Interviewer: The target is a two-component transcriptional regulator: MRILLIEDDSKVSYWLVSKFQSSGHHCVPVESGEQALQALDGEAFDIIVLDRMLPGMDGMEVLRRLAGKPHPPVIILSAVDQASQRVEGLRAGAQDYLGKPFDFPELMVRMELLVRRSEEAPGNGPHLCVHDLQIDLMRRKVMRSGRPITLTDKEFLLLSTLAEHAGQTVPRGMLLEKVWGLQFDPRTNLIDVHVSKLRSKIDKDFTRPLLRTVRAMGYVLG

The starting minibinder is: MTHAEMLEMHRRNARARIDRAKRTGTTDDAYFYFLQILKITKDPGVKRIQQRALRELEEWKQSQ

The predicted pose of the binder on its target:
């Protein structure tokens, strides 16, 4: 795919460009919103990767300038984790955002989903479905039997990780890494507490429990 | 979680990521991960942990 990367930090930009190119993609880095707008006038891109933390111009201003024009899908890279900031990005026209720190494979998967979806009919955003459970990955909305379920950020990441592996046992180590960014086991009840809260929200009032513990192994959804 | 517990989680995670990265030849990926945290964190203790991790990876790369 052809990627416009908007990132002012030269170390971050160099690393991302190198990773995109070694993965077989074409990446054009720019360091400002003005350069991004000029690049979009001169070349076609499949996707825009936009760092929110730009000097001088907020990444939201770039999005606002794009709002009246045809443009490729936008994913925002952001340290900001508050719901109000996510809503602001979505209202400004972003199709996804990814919190820092992230691993490169996760960025790639999200980019591929956005490019595929922009080639499809509108309204088919990335969803995971496990029986009557529906997960809207972009809006972070969860429904079970048409009933909205309110989750914390950790509960949502836990649920979406399990749903990506529906019907398969997900080991504790994978959940620790994907949800908490840990590559070691702290040997606390960290996962167990969050699984308990998640189970009480998605299974308690429903006849078919979806979330199961596989003793000494991990957890399964579905 | 206390501030001391939070810092210890960062230290343990940095050690685990470095050790895995050295075994699997992915130290550039670990370097990028620590660089991201360093640039966004406001906590001086977390900053120091990431800076130490970056220096270790730089020294290891030079020794290869």
């Amino acid at each position: 795919m052809r990627i416009l990367l908007i990132e002012d930090d030269s170390k971050v930009s160099y690393w991302l460009v190198s990773k995109f190119q070694s993965s077989g993609h074409h990446c054009v880095p720019v360091e400002s919103g003005e350069q991004a707008l000029q690049a979009l006038d001169g070349e076609a891109f499949d996707i825009i990767v936009l760092d929110r933390m730009l000097p001088g111009m907020d990444g939201m201003e770039v999005l606002r300038r794009l709002a009246g024009k045809p443009h490729p899908p936008v994913i925002i890279l952001s340290a900001v984790d508050q719901a109000s900031q996510r809503v602001e990005g979505l209202r400004a026209g972003a199709q996804d955002y990814l919190g820092k720190p992230f691993d490169f494979p996760e960025l790639m998967v999200r980019m591929e989903l956005l490019v595929r979806r922009s080639e499809e009919a509108p309204g088919n955003g990335p969803h995971l479905c496990v029986h009557d459970l529906q997960i809207d990955l972009m809006r972070r909305k969860v429904m079970r039997s048409g009933r909205p379920i309110t989750l914390t950020d950790k509960e949502f990441l836990l649920l979406s990780t399990l749903a990506e592996h529906a019907g398969q046992t997900v080991p504790r180590g994978m959940l620790l890494e994907k949800v908490w960014g840990l590559q070691f086991d702290p040997r606390t009840n960290l996962i167990d507490v969050h699984v308990s809260k998640l189970r009480s929200k998605i299974d308690k009032d429903f006849t078919r429990p979806l979330l199961r513990t596989v003793r000494a192994m991990g957890y399964v959804l579905g | 979680m206390t501030h001391a517990e939070m810092l210890e989680m960062h230290r343990r995670n940095a050690r685990a990521r470095i050790d895995r990265a050295k075994r699997t030849g992915t130290t550039d990926d670990a370097y990028f991960y620590f660089l991201q945290i360093l640039k966004i964190t406001k906590d001086p203790g977390v900053k120091r942990i990431q800076q130490r991790a970056l220096r270790e990876l730089e020294e290891w790369k030079q020794s290869q």

Designer: All structures and effects on binding here are computed, with each outcome reflecting a prediction model's assessment of the interface rather than a measurement.

Interviewer: The binder's Gln62, in helix 3, has no steady contact with the target. What does Gln62→Arg do?

Designer: Predicted binding is about the same. Arginine finds no partner either, probably because this position lies away from the interface.

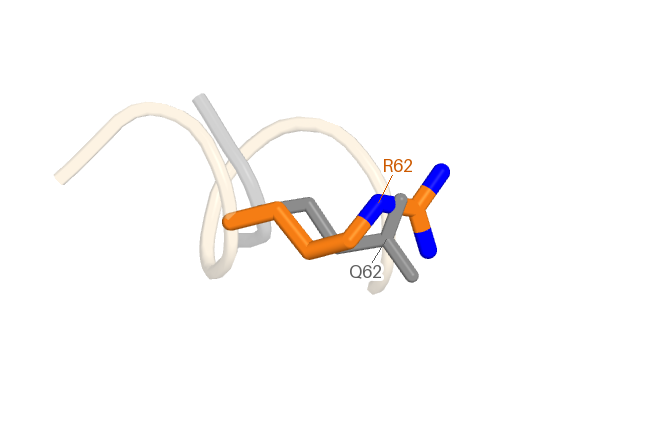
Gln62→Arg has no target residue near enough to draw; close-ups show the old side chain in gray, the new one in orange and target residues in blue. Only one of the repeated predictions is pictured each time, with dashes for its possible hydrogen bonds; the text goes by what most predictions agree on, which may be fewer bonds.

Interviewer: Asn13, in binder helix 1, hydrogen-bonds to the backbone of target Gly181 and Gln183 and rests against Leu182 and Phe184. What about Asn13→Glu?

Designer: Computed binding hardly moves. Glutamate keeps none of those contacts, and binder Met9, Arg12 and Ala16 let go of the same stretch, while binder Lys39 gains a salt bridge to target Asp8. That stretch may contribute little.

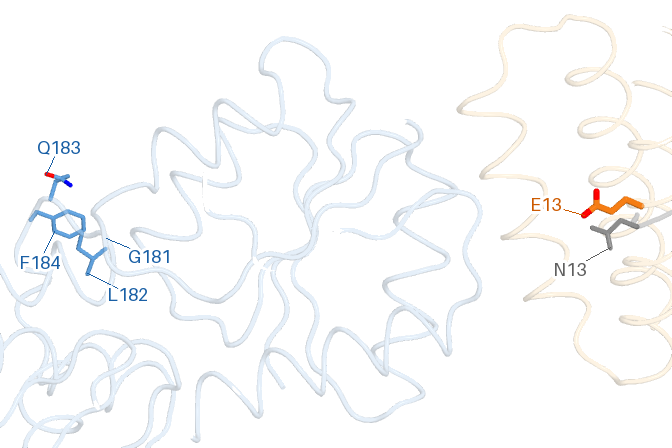
Asn13→Glu with target Gly181, Leu182, Gln183 and Phe184.

Interviewer: Arg20, in the same helix, forms a salt bridge with target Glu177. How does Arg20→Leu fare?

Designer: Predicted binding is weaker than for the starting design. The binder cannot be placed reliably, so there are no new contacts to read. Losing a charged, polar side chain may be the cost.

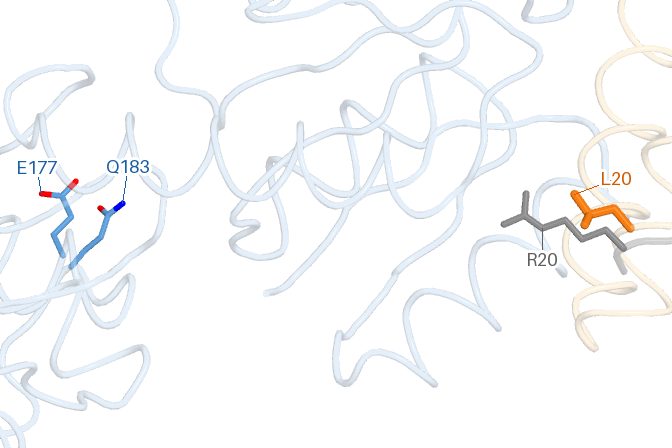
Arg20→Leu with target Glu177 and Gln183.

Interviewer: And Arg20→Lys, at that same salt bridge?

Designer: Computed binding stays level, although lysine holds no steady contact. This suggests that positive charge or polarity matters more than the particular bridge. The starting design remains the best design so far.

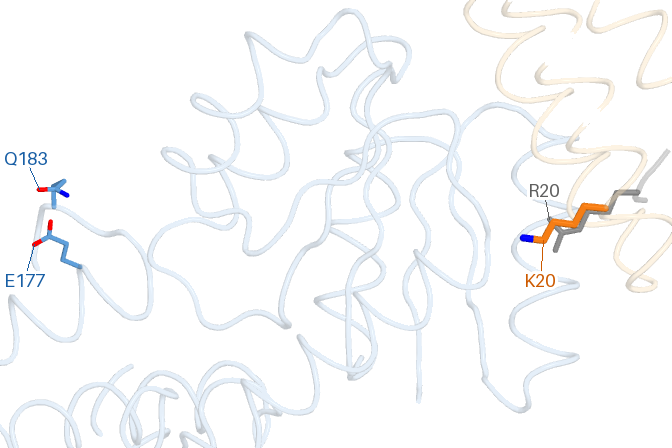
Arg20→Lys with target Glu177 and Gln183.

Interviewer: In binder helix 2, Phe32 lies against target Val12, Trp15, Leu16 and Phe102. What happens with Phe32→Arg?

Designer: The modelled interface deteriorates sharply, and no dependable binding arrangement emerges. Those target residues form a nonpolar patch, which probably cannot compensate a charged group for the water it gives up on burial.

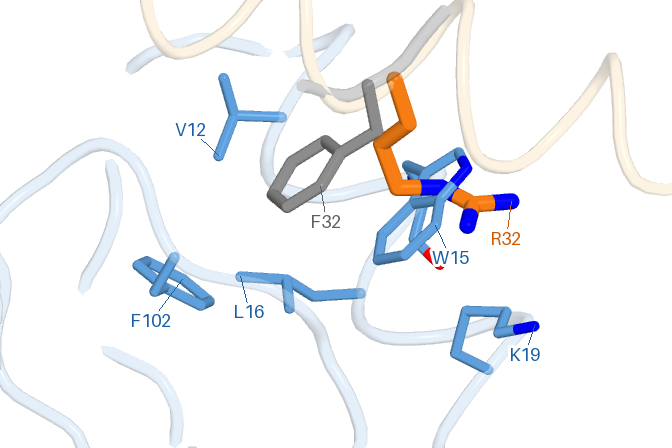
Phe32→Arg, overlaid on the earlier design's pose, with target Val12, Trp15, Leu16, Lys19 and Phe102.

Interviewer: What about Phe32→Gly, facing that same patch?

Designer: This design is predicted to bind more tightly and becomes the best design so far. Gly32 only grazes target Trp15. Binder Tyr33 gains contact with target Phe102, binder Met9 reaches target Phe184, and binder Lys39 switches its salt bridge from target Asp9 to Asp8. Glycine usually costs helix stability, but removing the bulky ring may let this helix settle better against the target.

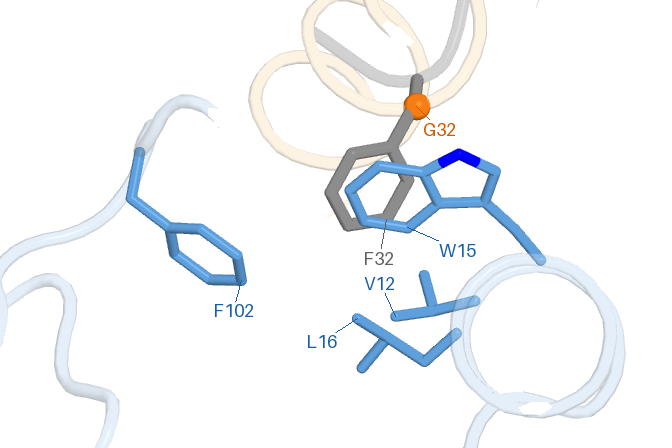
Phe32→Gly with target Val12, Trp15, Leu16 and Phe102.

Interviewer: With Gly32 carried forward, what does Asp29→Leu do? That helix 2 aspartate forms a salt bridge with target Lys19.

Designer: Computed binding goes down. Leucine touches target Lys19, Phe104 and Pro105, and binder Asp28 takes over the bridge, while binder Met9 and Arg12 lose their hold around target Leu182 and Phe184. The new packing and substitute bridge apparently do not make up for the original charge pair.

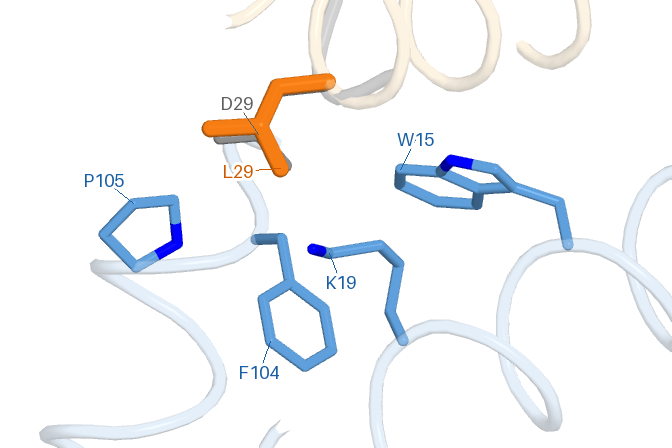
Asp29→Leu with target Trp15, Lys19, Phe104 and Pro105.

Interviewer: Binder Gly32 just brushes target Trp15. How does Gly32→Asn come out?

Designer: It is computed to be strongly unfavorable, and the binder's placement becomes uncertain. Both asparagine and arginine fare badly here, while phenylalanine is accommodated but trails glycine. I infer a cramped, nonpolar site that especially disfavors polar side chains.

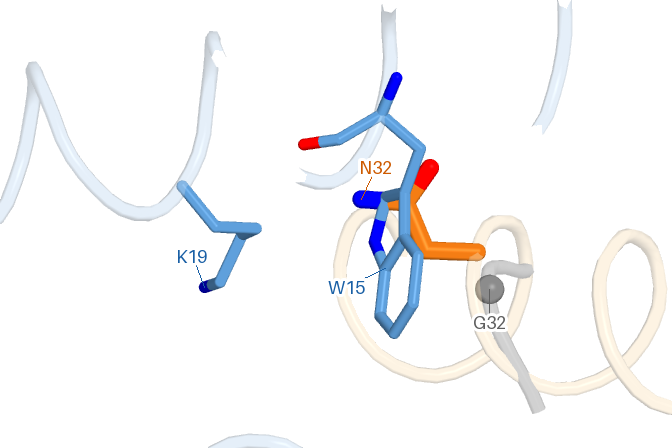
Gly32→Asn, overlaid on the earlier design's pose, with target Trp15 and Lys19.

Interviewer: Gln36, in binder helix 2, sits against target Pro101 and Phe102 and hydrogen-bonds to the latter's backbone. What follows from Gln36→Trp?

Designer: Predicted binding is far weaker, with no trustworthy model of the complex. Glutamine's slender side chain can bring an amide up to the target backbone. Tryptophan probably cannot reproduce that bond and crowds the site.

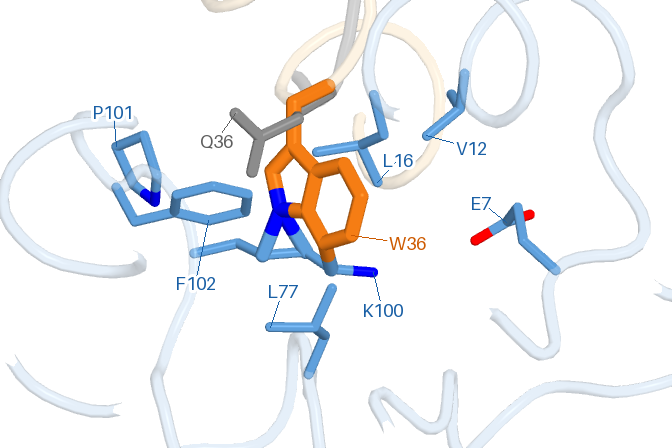
Gln36→Trp with nearby target residues, including Val12, Leu16, Pro101 and Phe102.

Interviewer: Glu8, in binder helix 1, has no lasting target contact. What about Glu8→Ala?

Designer: The replacement is computed to be roughly neutral. Alanine makes no contact either. Binder Met9 loses target Phe184, and binder Leu35 loses target Val12, apparently at little cost.

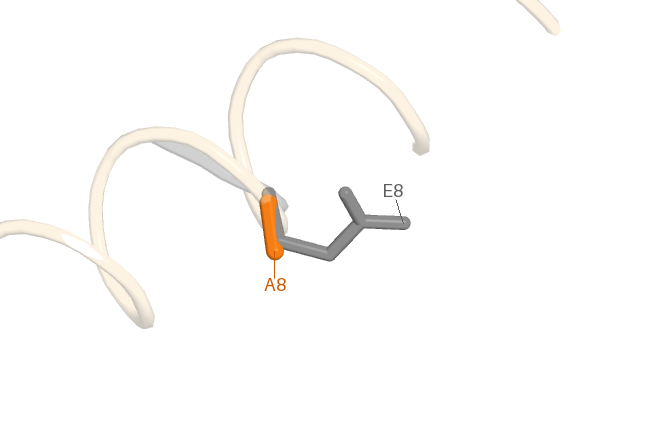
Glu8→Ala, with no target residue close enough to draw.

Interviewer: Ile40, in binder helix 2, leans on target Ala79 and Lys100. What does Ile40→Asn change?

Designer: Very little in predicted binding. Asparagine keeps target Ala79 but loses Lys100, and binder Met9 and Arg12 again release the target's Leu182 and Phe184 region. Position 40 may be exposed enough to accept a polar residue.

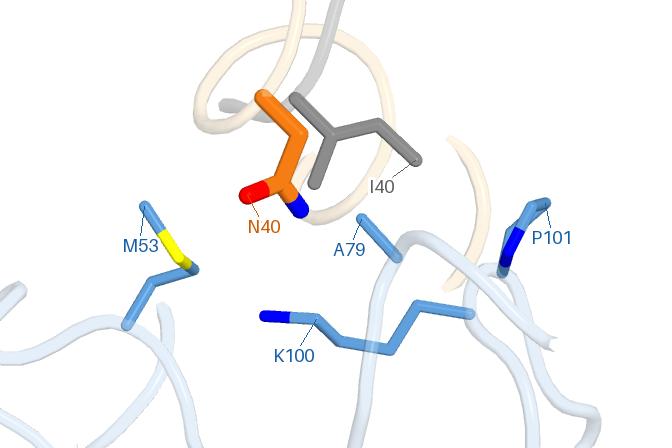
Ile40→Asn with target Met53, Ala79, Lys100 and Pro101.

Interviewer: In the Gly32 design, binder Arg20 only skims target Glu177 and Gln183. How does Arg20→Leu do in this setting?

Designer: It is predicted to bind much more weakly. Leucine has no steady partner, and the contacts of binder Met9 and Arg12 disappear. The same losses accompany Ile40→Asn without a penalty, so contacts alone do not explain this. A preference for positive charge or polarity would fit all the replacements at position 20.

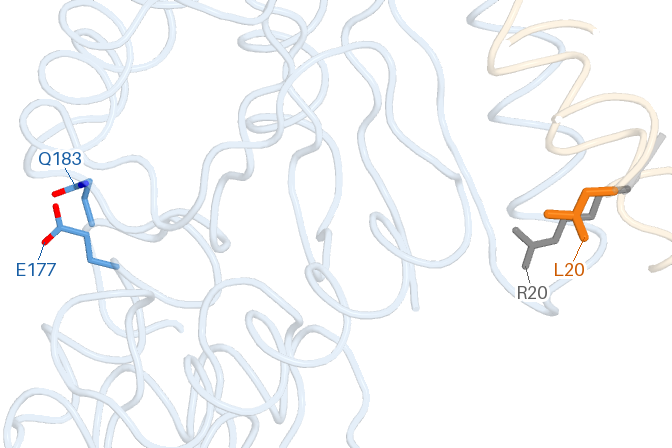
Arg20→Leu beside target Glu177 and Gln183.

Interviewer: Tyr31, in binder helix 2, makes no consistent target contact. What happens with Tyr31→Trp?

Designer: The modelled interface improves, so Trp31 joins Gly32 in the best design so far. The new ring rests against target Trp15. Its larger aromatic surface likely reaches a partner that tyrosine does not hold.

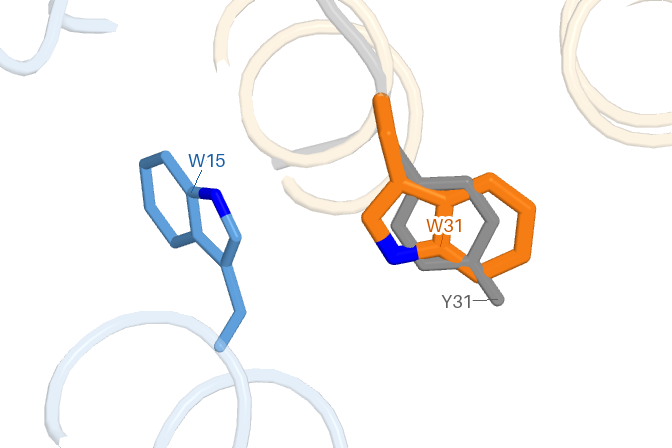
Tyr31→Trp with target Trp15.

Interviewer: Leu54, in binder helix 3, also lacks a steady target contact. And Leu54→Met?

Designer: Computed binding goes up, and Met54 is carried forward. Methionine has no steady target contact either, so the interface offers no direct explanation. Its flexible side chain might adjust the binder's internal packing, but that is conjecture.

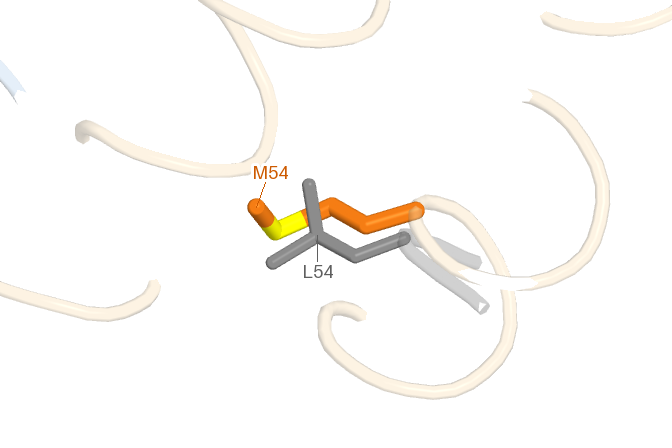
Leu54→Met, with no target residue within drawing range.

Interviewer: In this design, binder Asn13 has no stable target partner. What does Asn13→Glu do now?

Designer: Predicted binding is essentially unchanged, and Asn13 stays. Glutamate also remains unengaged, consistent with this position contributing little in either setting.

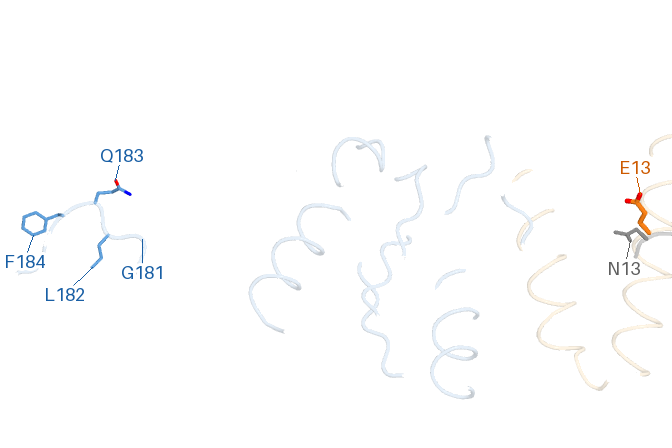
Asn13→Glu beside target Gly181, Leu182, Gln183 and Phe184.

Interviewer: Which design is best overall?

Designer: The one with Tyr31→Trp + Phe32→Gly + Leu54→Met. Its predicted binding is far stronger than the starting design's, and its interface is modelled with confidence. Its sequence is: MTHAEMLEMHRRNARARIDRAKRTGTTDDAWGYFLQILKITKDPGVKRIQQRAMRELEEWKQSQ

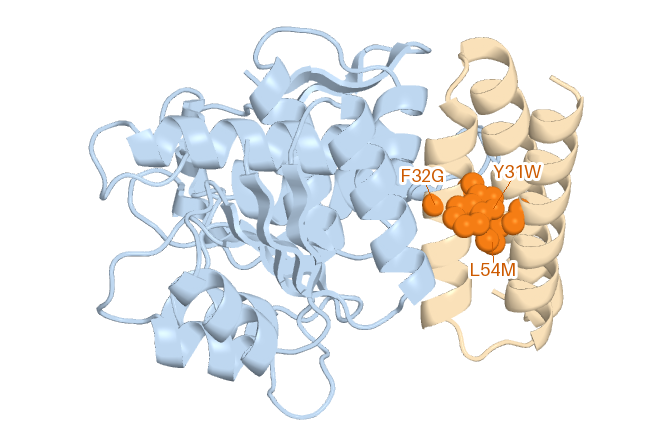
The whole final complex shows the target in pale blue, the binder in pale orange and the side chains that differ from the start as orange spheres.

Interviewer: What does this target want from a binder?

Designer: The predictions favor an interface carried by binder helix 2, with glycine at 32 facing the nonpolar patch, a large aromatic at 31 against target Trp15, and glutamine at 36 bonding to the backbone of target Phe102. Around these, binder Tyr33 and Ile37 cover target Pro101, binder Leu35 meets target Lys11 and Val12, and binder Asp28 makes a backbone hydrogen bond to target Trp15.

Complementary charges complete the modelled site: binder Asp29 pairs with target Lys19, binder Lys39 with target Asp9, and binder Arg17 with target Asp103, though only the first pair is probed by a replacement. Elsewhere in the binder, the predictions favor methionine at 54 and arginine or lysine at 20, and tolerate the replacements tried at 8, 13, 40 and 62. They argue against arginine or asparagine at 32, tryptophan at 36, and leucine in place of the charges at 20 or 29.